Student: The target is the regulatory protein RecX from Bacteroidota, possibly just one domain of it: MKTERAYSIEEAKRKLEGYCAYQDRCHKEVVAKLREMRMIPEAIDQIVVHLIQENFLNEERFAQSFARGKFSIKKWGRNRIVSELKQRNISKYNIATALKEIDPEDYLKTLDALAEKRLAQITERNPQKRKKKLADYLLYRGWESHLVYEKLKELVP

The starting minibinder is: RRRNYEQIMEYYRERLEELIEDGAFPYLTPRQRALFRNLPRRRFRSLEEARRYAEMFREMIRRLRRHR

Co-folded model of the target and the binder:
């Protein structure tokens, strides 16, 4: 049995300020944390509004950080970044802003490099099967189909 | 600021969606149901407009929670 802990609204505010300061958060994360702390719905609303007003919580900033990180580190294409942000209930306006964090030239260069690297790892020798394996890999990571098939045409003639 | 109220309004919309998913939709007035279905797809034009929408959503949440 967990120890009983009663957080006042002020204690919960201070704790969530730290939670948000450590890294950008979305509303879904903050609500989940407050529910884990057993805060009632009215207290959660009061605390979330406070965090927004004091700029600890900003979904535009979260979405931008998310898009930058998933693109730069995980090499995700825009379709997967959009899908994951939608699952976190990020608004279409904040998603659009987040995608602007990805430089269009860097985007295409990353696809080129990723496709070339993956192709070198594919042991399949049949050209049509190699195309399919590469396409499936890039599409799954969220790269747009028109970019993927254009790149396949270049790399696997 | 207006952007703060836009974010607050989005937070309240998420709370409303949960309540409606739990079967609370019939406890809204027809006007409130229409408001929820016809949320603005644009940024608010002013701080006052954004504040007004946030307060309307807050009242809708209060109403739904009272009937739970």
């Amino acid at each position: 049995m967990k120890t009983e802990r009663a957080y006042s609204i002020e204690e919960a505010k201070r704790k969530l300020e730290g939670y948000c300061a450590y890294q950008d958060r979305c509303h879904k994360e903050v609500v989940a944390k407050l529910r884990e702390m057993r805060m009632i719905p009215e207290a959660i609303d009061q605390i979330v509004v406070h965090l927004i007003q004091e700029n600890f919580l900003n979904e535009e900033r979260f979405a931008q950080s998310f898009a930058r990180g998933k693109f730069s580190i995980k090499k995700w294409g825009r379709n997967r970044i959009v899908s994951e942000l939608k699952q976190r209930n990020i608004s279409k306006y904040n998603i659009a802003t987040a995608l602007k964090e990805i430089d269009p030239e860097d985007y295409l260069k990353t696809l080129d490099a990723l496709a070339e690297k993956r192709l070198a790892q594919i042991t399949e020798r049949n050209p049509q099967k190699r195309k399919k394996k590469l396409a499936d890999y890039l599409l799954y990571r969220g790269w747009e189909s028109h970019l993927v098939y254009e790149k396949l045409k270049e790399l696997v003639p | 600021r207006r952007r703060n109220y836009e974010q607050i309004m989005e937070y309240y919309r998420e709370r409303l969606e949960e309540l409606i998913e739990d079967g609370a939709f019939p406890y809204l007035t027809p006007r409130q149901r229409a408001l929820f279905r016809n949320l603005p797809r644009r940024r608010f034009r002013s701080l006052e407009e954004a504040r007004r929408y946030a307060e309307m959503f807050r009242e809708m949440i209060r109403r739904l929670r009272r009937h739970r």

Tutor: Every structure and every statement about binding here comes from computation, not from measurement.

Student: What happens with Q7M/R65N?

Tutor: Predicted binding is much weaker, and the mutant has no reliable placement on the target. In the parent sequence, Q7 in helix 1 lies against the target's I52 and N58 and hydrogen-bonds to its E59 backbone. R65 in helix 3 rests on target P41 and forms a salt bridge with D45. Methionine cannot donate that hydrogen bond and asparagine has no charge, so either replacement could be responsible.

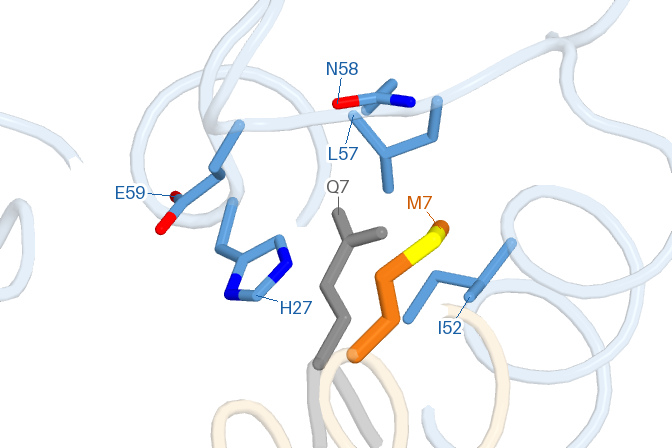
Q7M on the parent's pose near I52, N58 and E59, with the old side chain gray, the new one orange and target residues blue. The close-ups each come from a single predicted structure, whose polar contacts are dashed; the discussion ignores those that don't recur across predictions.

Student: How about N4A/R41N?

Tutor: This is a far poorer predicted binder, with an uncertain position. The binder's N4, in helix 1, only grazes target I52 and Q53, while its loop residue R41 hydrogen-bonds through the backbone to target Y93. These modest contacts do not reveal which replacement matters.

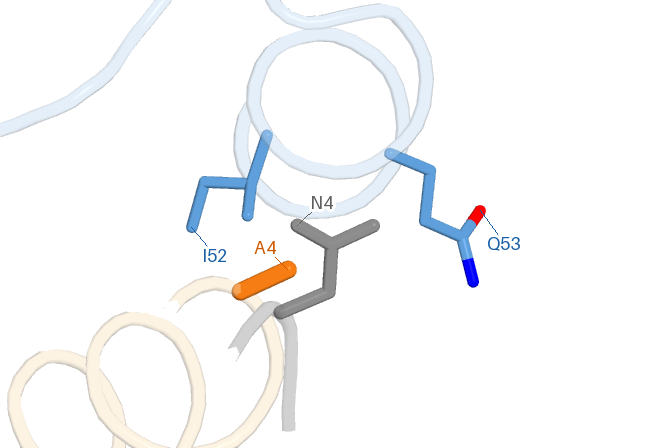
N4A laid onto the parent's pose beside target I52 and Q53.

Student: And R43Q/R65N?

Tutor: The modelled interaction gets much weaker, and no dependable arrangement emerges. Binder R43, in the loop, only brushes target E60 and Y93, whereas R65 pairs with target D45. Both replacements remove positive charge near acidic residues, which may explain the loss.

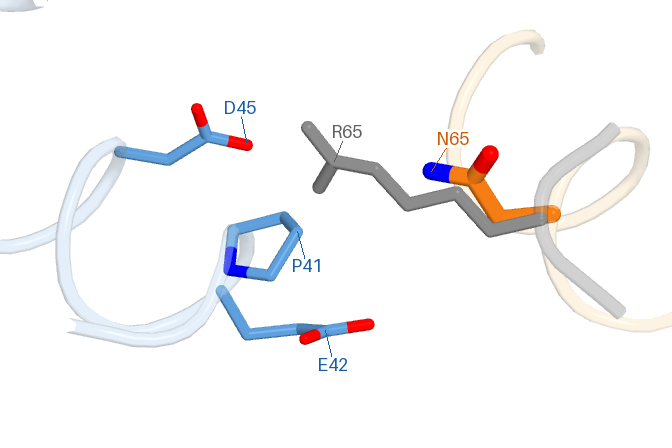
R65N laid onto the parent's pose near target P41, E42 and D45.

Student: What does Q7V do alone?

Tutor: It is expected to hurt badly, leaving the binder's position unresolved. Valine is short and branched, and its side chain cannot hydrogen-bond to the target's E59 backbone. Like the earlier methionine it lacks an amide, which suggests this site wants a polar tip as well as packing.

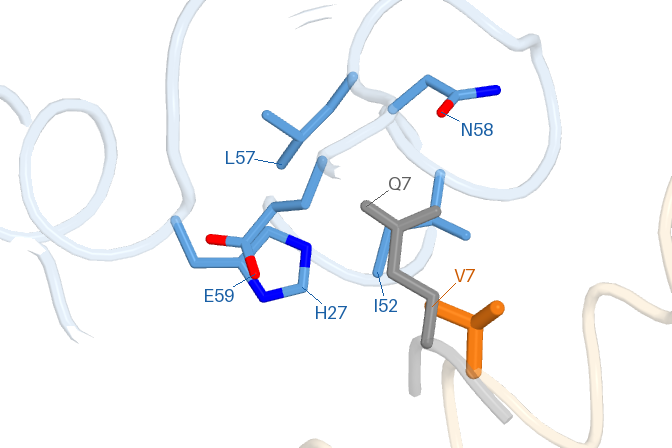
Q7V beside target I52, N58 and E59.

Student: And R65N by itself?

Tutor: Predicted binding is far weaker. N65 merely skims target E42, giving up the packing on P41 and the salt bridge with D45. Binder R15 pairs with D45 instead, apparently without compensating. This replacement could by itself account for both earlier double mutants that contain it.

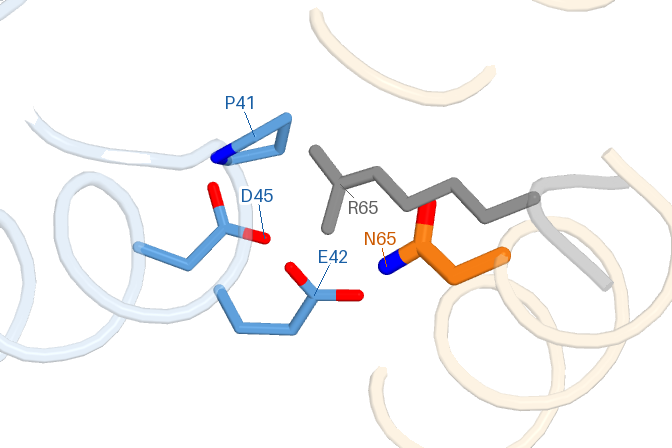
R65N near target P41, E42 and D45.

Student: What about R41N by itself?

Tutor: This mutant is a better predicted binder and becomes the parent sequence. The loop residue trades its backbone hydrogen bond to target Y93 for a hydrogen bond to target K92. A neutral amide plausibly suits that lysine better than another positive charge. The earlier N4A/R41N result now points toward N4A, alone or in combination.

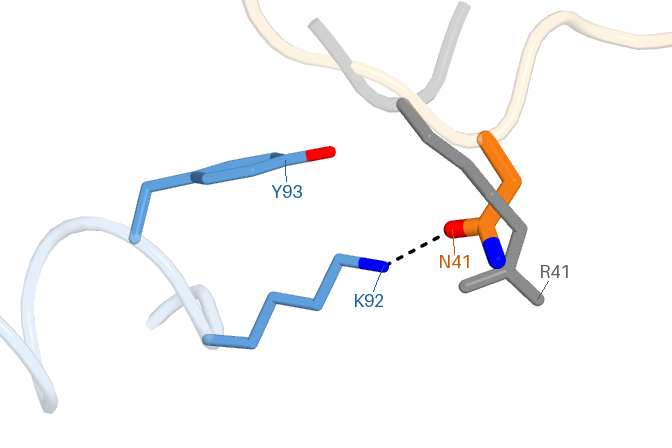
R41N beside target K92 and Y93.

Student: What comes of Y11S/R65L?

Tutor: It is expected to be a much weaker binder, with no trustworthy fit. The binder's Y11, in helix 1, lies across target H27, D45 and V48 and hydrogen-bonds to D45. Serine is probably too small to cover that surface, and leucine cannot replace R65's salt bridge. Both partners of D45 change together, so their effects cannot be separated.

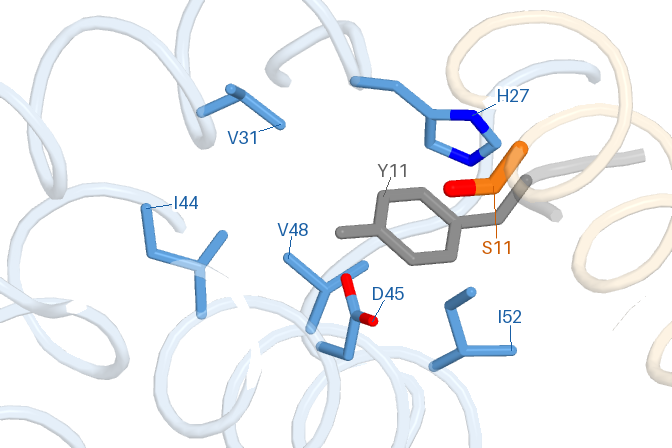
Y11S laid onto the parent's pose near target H27, D45 and V48.

Student: How does I8Q fare?

Tutor: The modelled interaction gets far weaker, and the binder's placement becomes doubtful. I8, in helix 1, nestles against the target's V49 and I52. A polar amide is probably a poor match for those hydrophobic side chains, which offer it no hydrogen bonds.

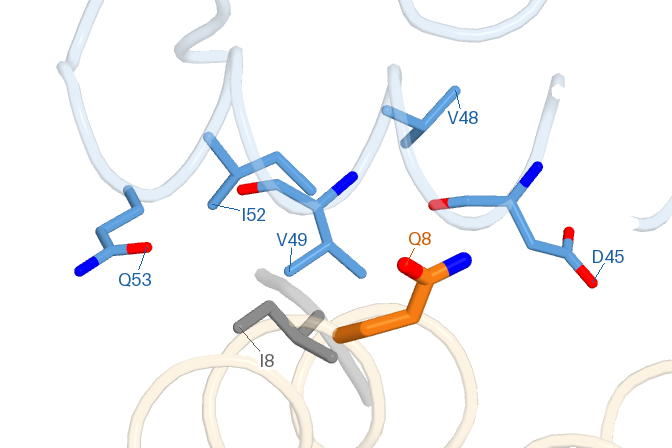
I8Q beside target V49 and I52.

Student: And E10L/R65F?

Tutor: The pair is expected to hurt greatly, and no convincing complex forms. Binder E10, in helix 1, makes only glancing contact with target S91. Phenylalanine at 65 might pack on target P41, but it cannot form a salt bridge with D45. That is a likely cause, although E10L may contribute.

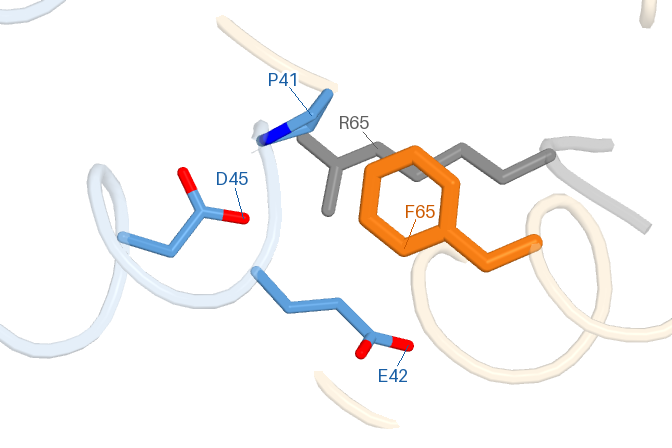
R65F near target P41, E42 and D45.

Student: What about R3S/R65A?

Tutor: Predicted binding is much weaker. The binder's R3, in the opening loop, loses its salt bridge with target E60, R65 loses its own with D45, and neither new residue keeps a lasting contact. Elsewhere, binder Q7 leaves target N58, and R42 and R43 lose contacts with target Y93. New contacts from binder I8 to Q53, Y12 to V49 and R15 to D45 seem insufficient to make up for this.

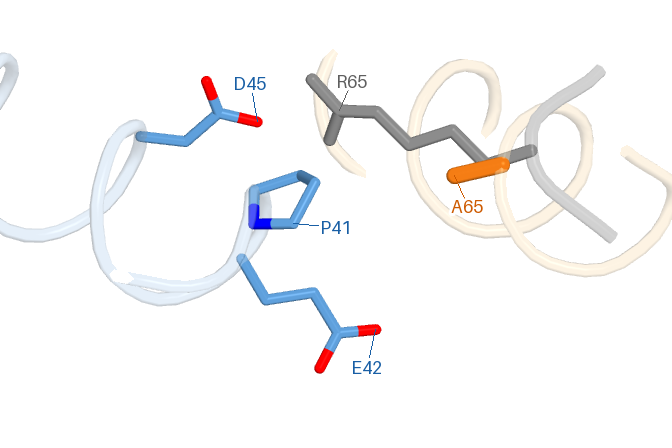
R65A near target P41, E42 and D45.

Student: What does N4S do?

Tutor: It gives a far poorer predicted binder that cannot be placed with any certainty. N4's light touch on target I52 and Q53 does not explain so large an effect. Still, the result fits the suspicion about N4A, since both shorten this side chain.

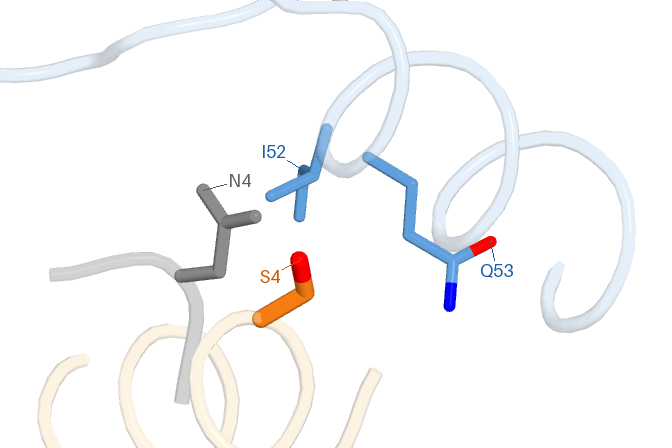
N4S beside target I52 and Q53.

Student: How about E10H/Y11V?

Tutor: The modelled interaction gets much weaker, with no settled orientation. Valine lacks both the ring that binder Y11 lays on target H27 and V48 and the hydroxyl suited to D45. That looks more costly than altering E10's faint contact with target S91, but this mutant does not isolate either replacement.

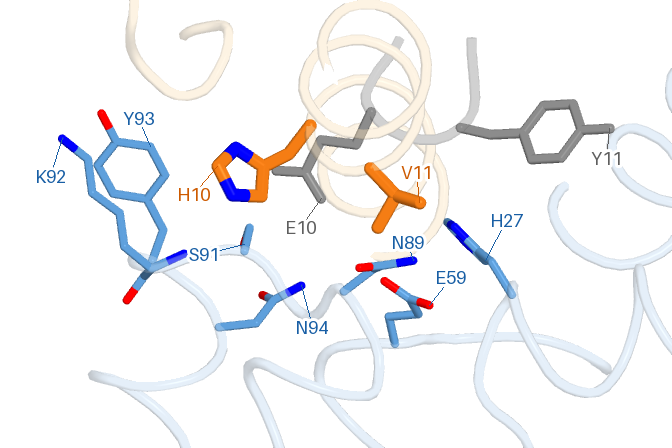
E10H/Y11V laid onto the parent's pose near target H27, S91 and N94.

Student: And R3S/N4A?

Tutor: This is expected to be a far weaker binder, and its position is again unclear. Serine cannot keep R3's salt bridge with target E60, and alanine trims N4 beside target I52 and Q53. Since position 4 is sensitive by itself, the result does not establish that R3 is needed.

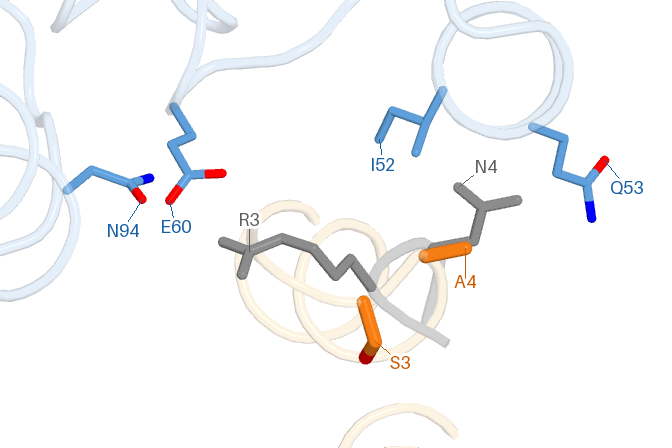
R3S/N4A laid onto the parent's pose near target I52, Q53 and E60.

Student: What happens with Y12V?

Tutor: Predicted binding is far weaker, and the model finds no reliable fit. In the current parent sequence, Y12 in helix 1 leans on target D45. Valine may be too short to reach it, and its branching is also less favorable in a helix.

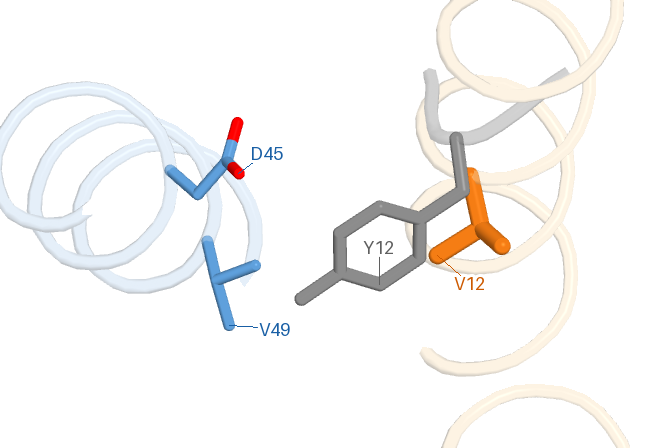
Y12V beside target D45 and V49.

Student: What about E10A?

Tutor: It is expected to hurt. The slight contact with target S91 disappears, as do the hydrogen bonds from binder N41 to target K92 and from the binder's R42 backbone to target Y93. Position 10 may help position the loop indirectly.

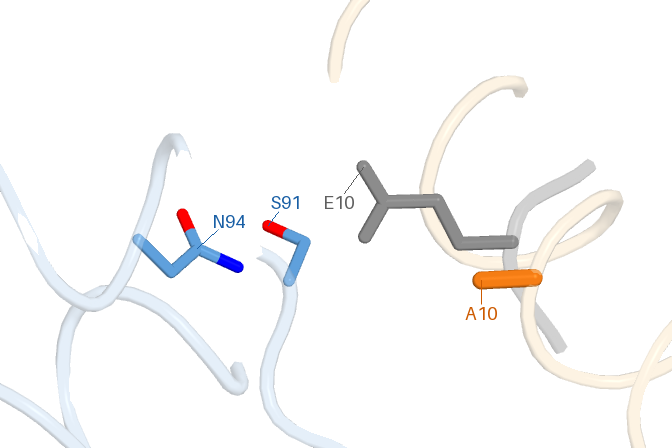
E10A near target S91 and N94.

Student: And R43V?

Tutor: Predicted binding is essentially unchanged, so the parent sequence stays. There, R43 packs against target Y93 and hydrogen-bonds to it through the backbone, and valine keeps only the packing. Binder Y12 gains contact with target V49, while the links from binder R3, N41 and R42 to E60, K92 and Y93, respectively, vanish. The contacts do not explain why this costs so little.

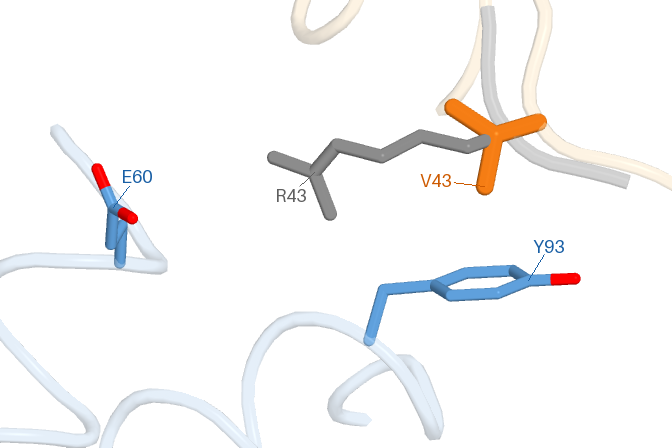
R43V beside target E60 and Y93.

Student: How does E10D/E14Q fare?

Tutor: The modelled interaction gets stronger, and both replacements are carried forward. Binder E14, in helix 1, packs against and hydrogen-bonds to target H27, but sits near the like-charged E59. Q14 keeps the H27 contacts and adds hydrogen bonds to E59 and the target's N89 backbone. D10 lightly touches target H27, S91 and N94. Binder Y12 also gains packing on V49, and R43 a salt bridge with E60. Turning repulsion into hydrogen bonding is an attractive explanation, but neither replacement is tested alone.

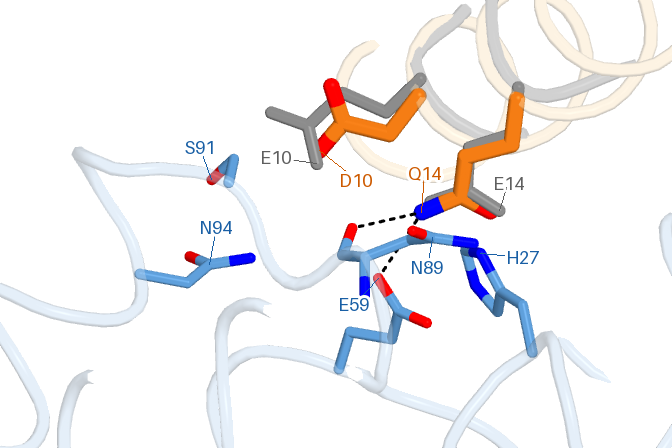
E10D/E14Q near target H27, E59, N89, S91 and N94.

Student: Which design is best overall?

Tutor: E10D/E14Q/R41N is a far better predicted binder than the start, with a confidently modelled interface: RRRNYEQIMDYYRQRLEELIEDGAFPYLTPRQRALFRNLPNRRFRSLEEARRYAEMFREMIRRLRRHR

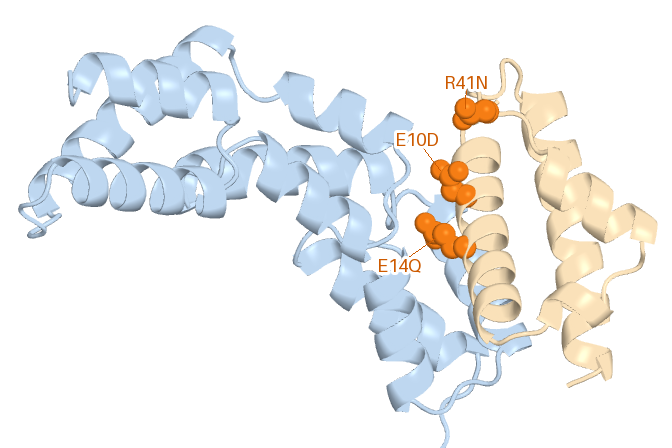
The final complex, with the target pale blue, the binder pale orange and the changed side chains as orange spheres.

Student: So what does this target want from a binder?

Tutor: The predictions favor an interface carried by helix 1. They favor hydrophobic I8 against target V49 and I52, Q7's amide at the target's E59 backbone, and N4 beside I52. Large aromatics at binder positions 11 and 12 cover the target around D45, V48 and V49, although Y11 is only ever replaced alongside another residue. Neutral Q14 between target H27 and E59 is favored together with D10. Binder E18 pairs with target R35, but its importance is untested.

Beyond that helix, the predictions favor long, positive R65 at target D45 and neutral N41 beside target K92, while binder position 43 tolerates valine. They argue against shortening the binder's side chains at 4, 7 or 12, putting alanine at 10, making 8 polar or removing the charge at 65. Like charges facing the target's E59 or K92 also appear best avoided.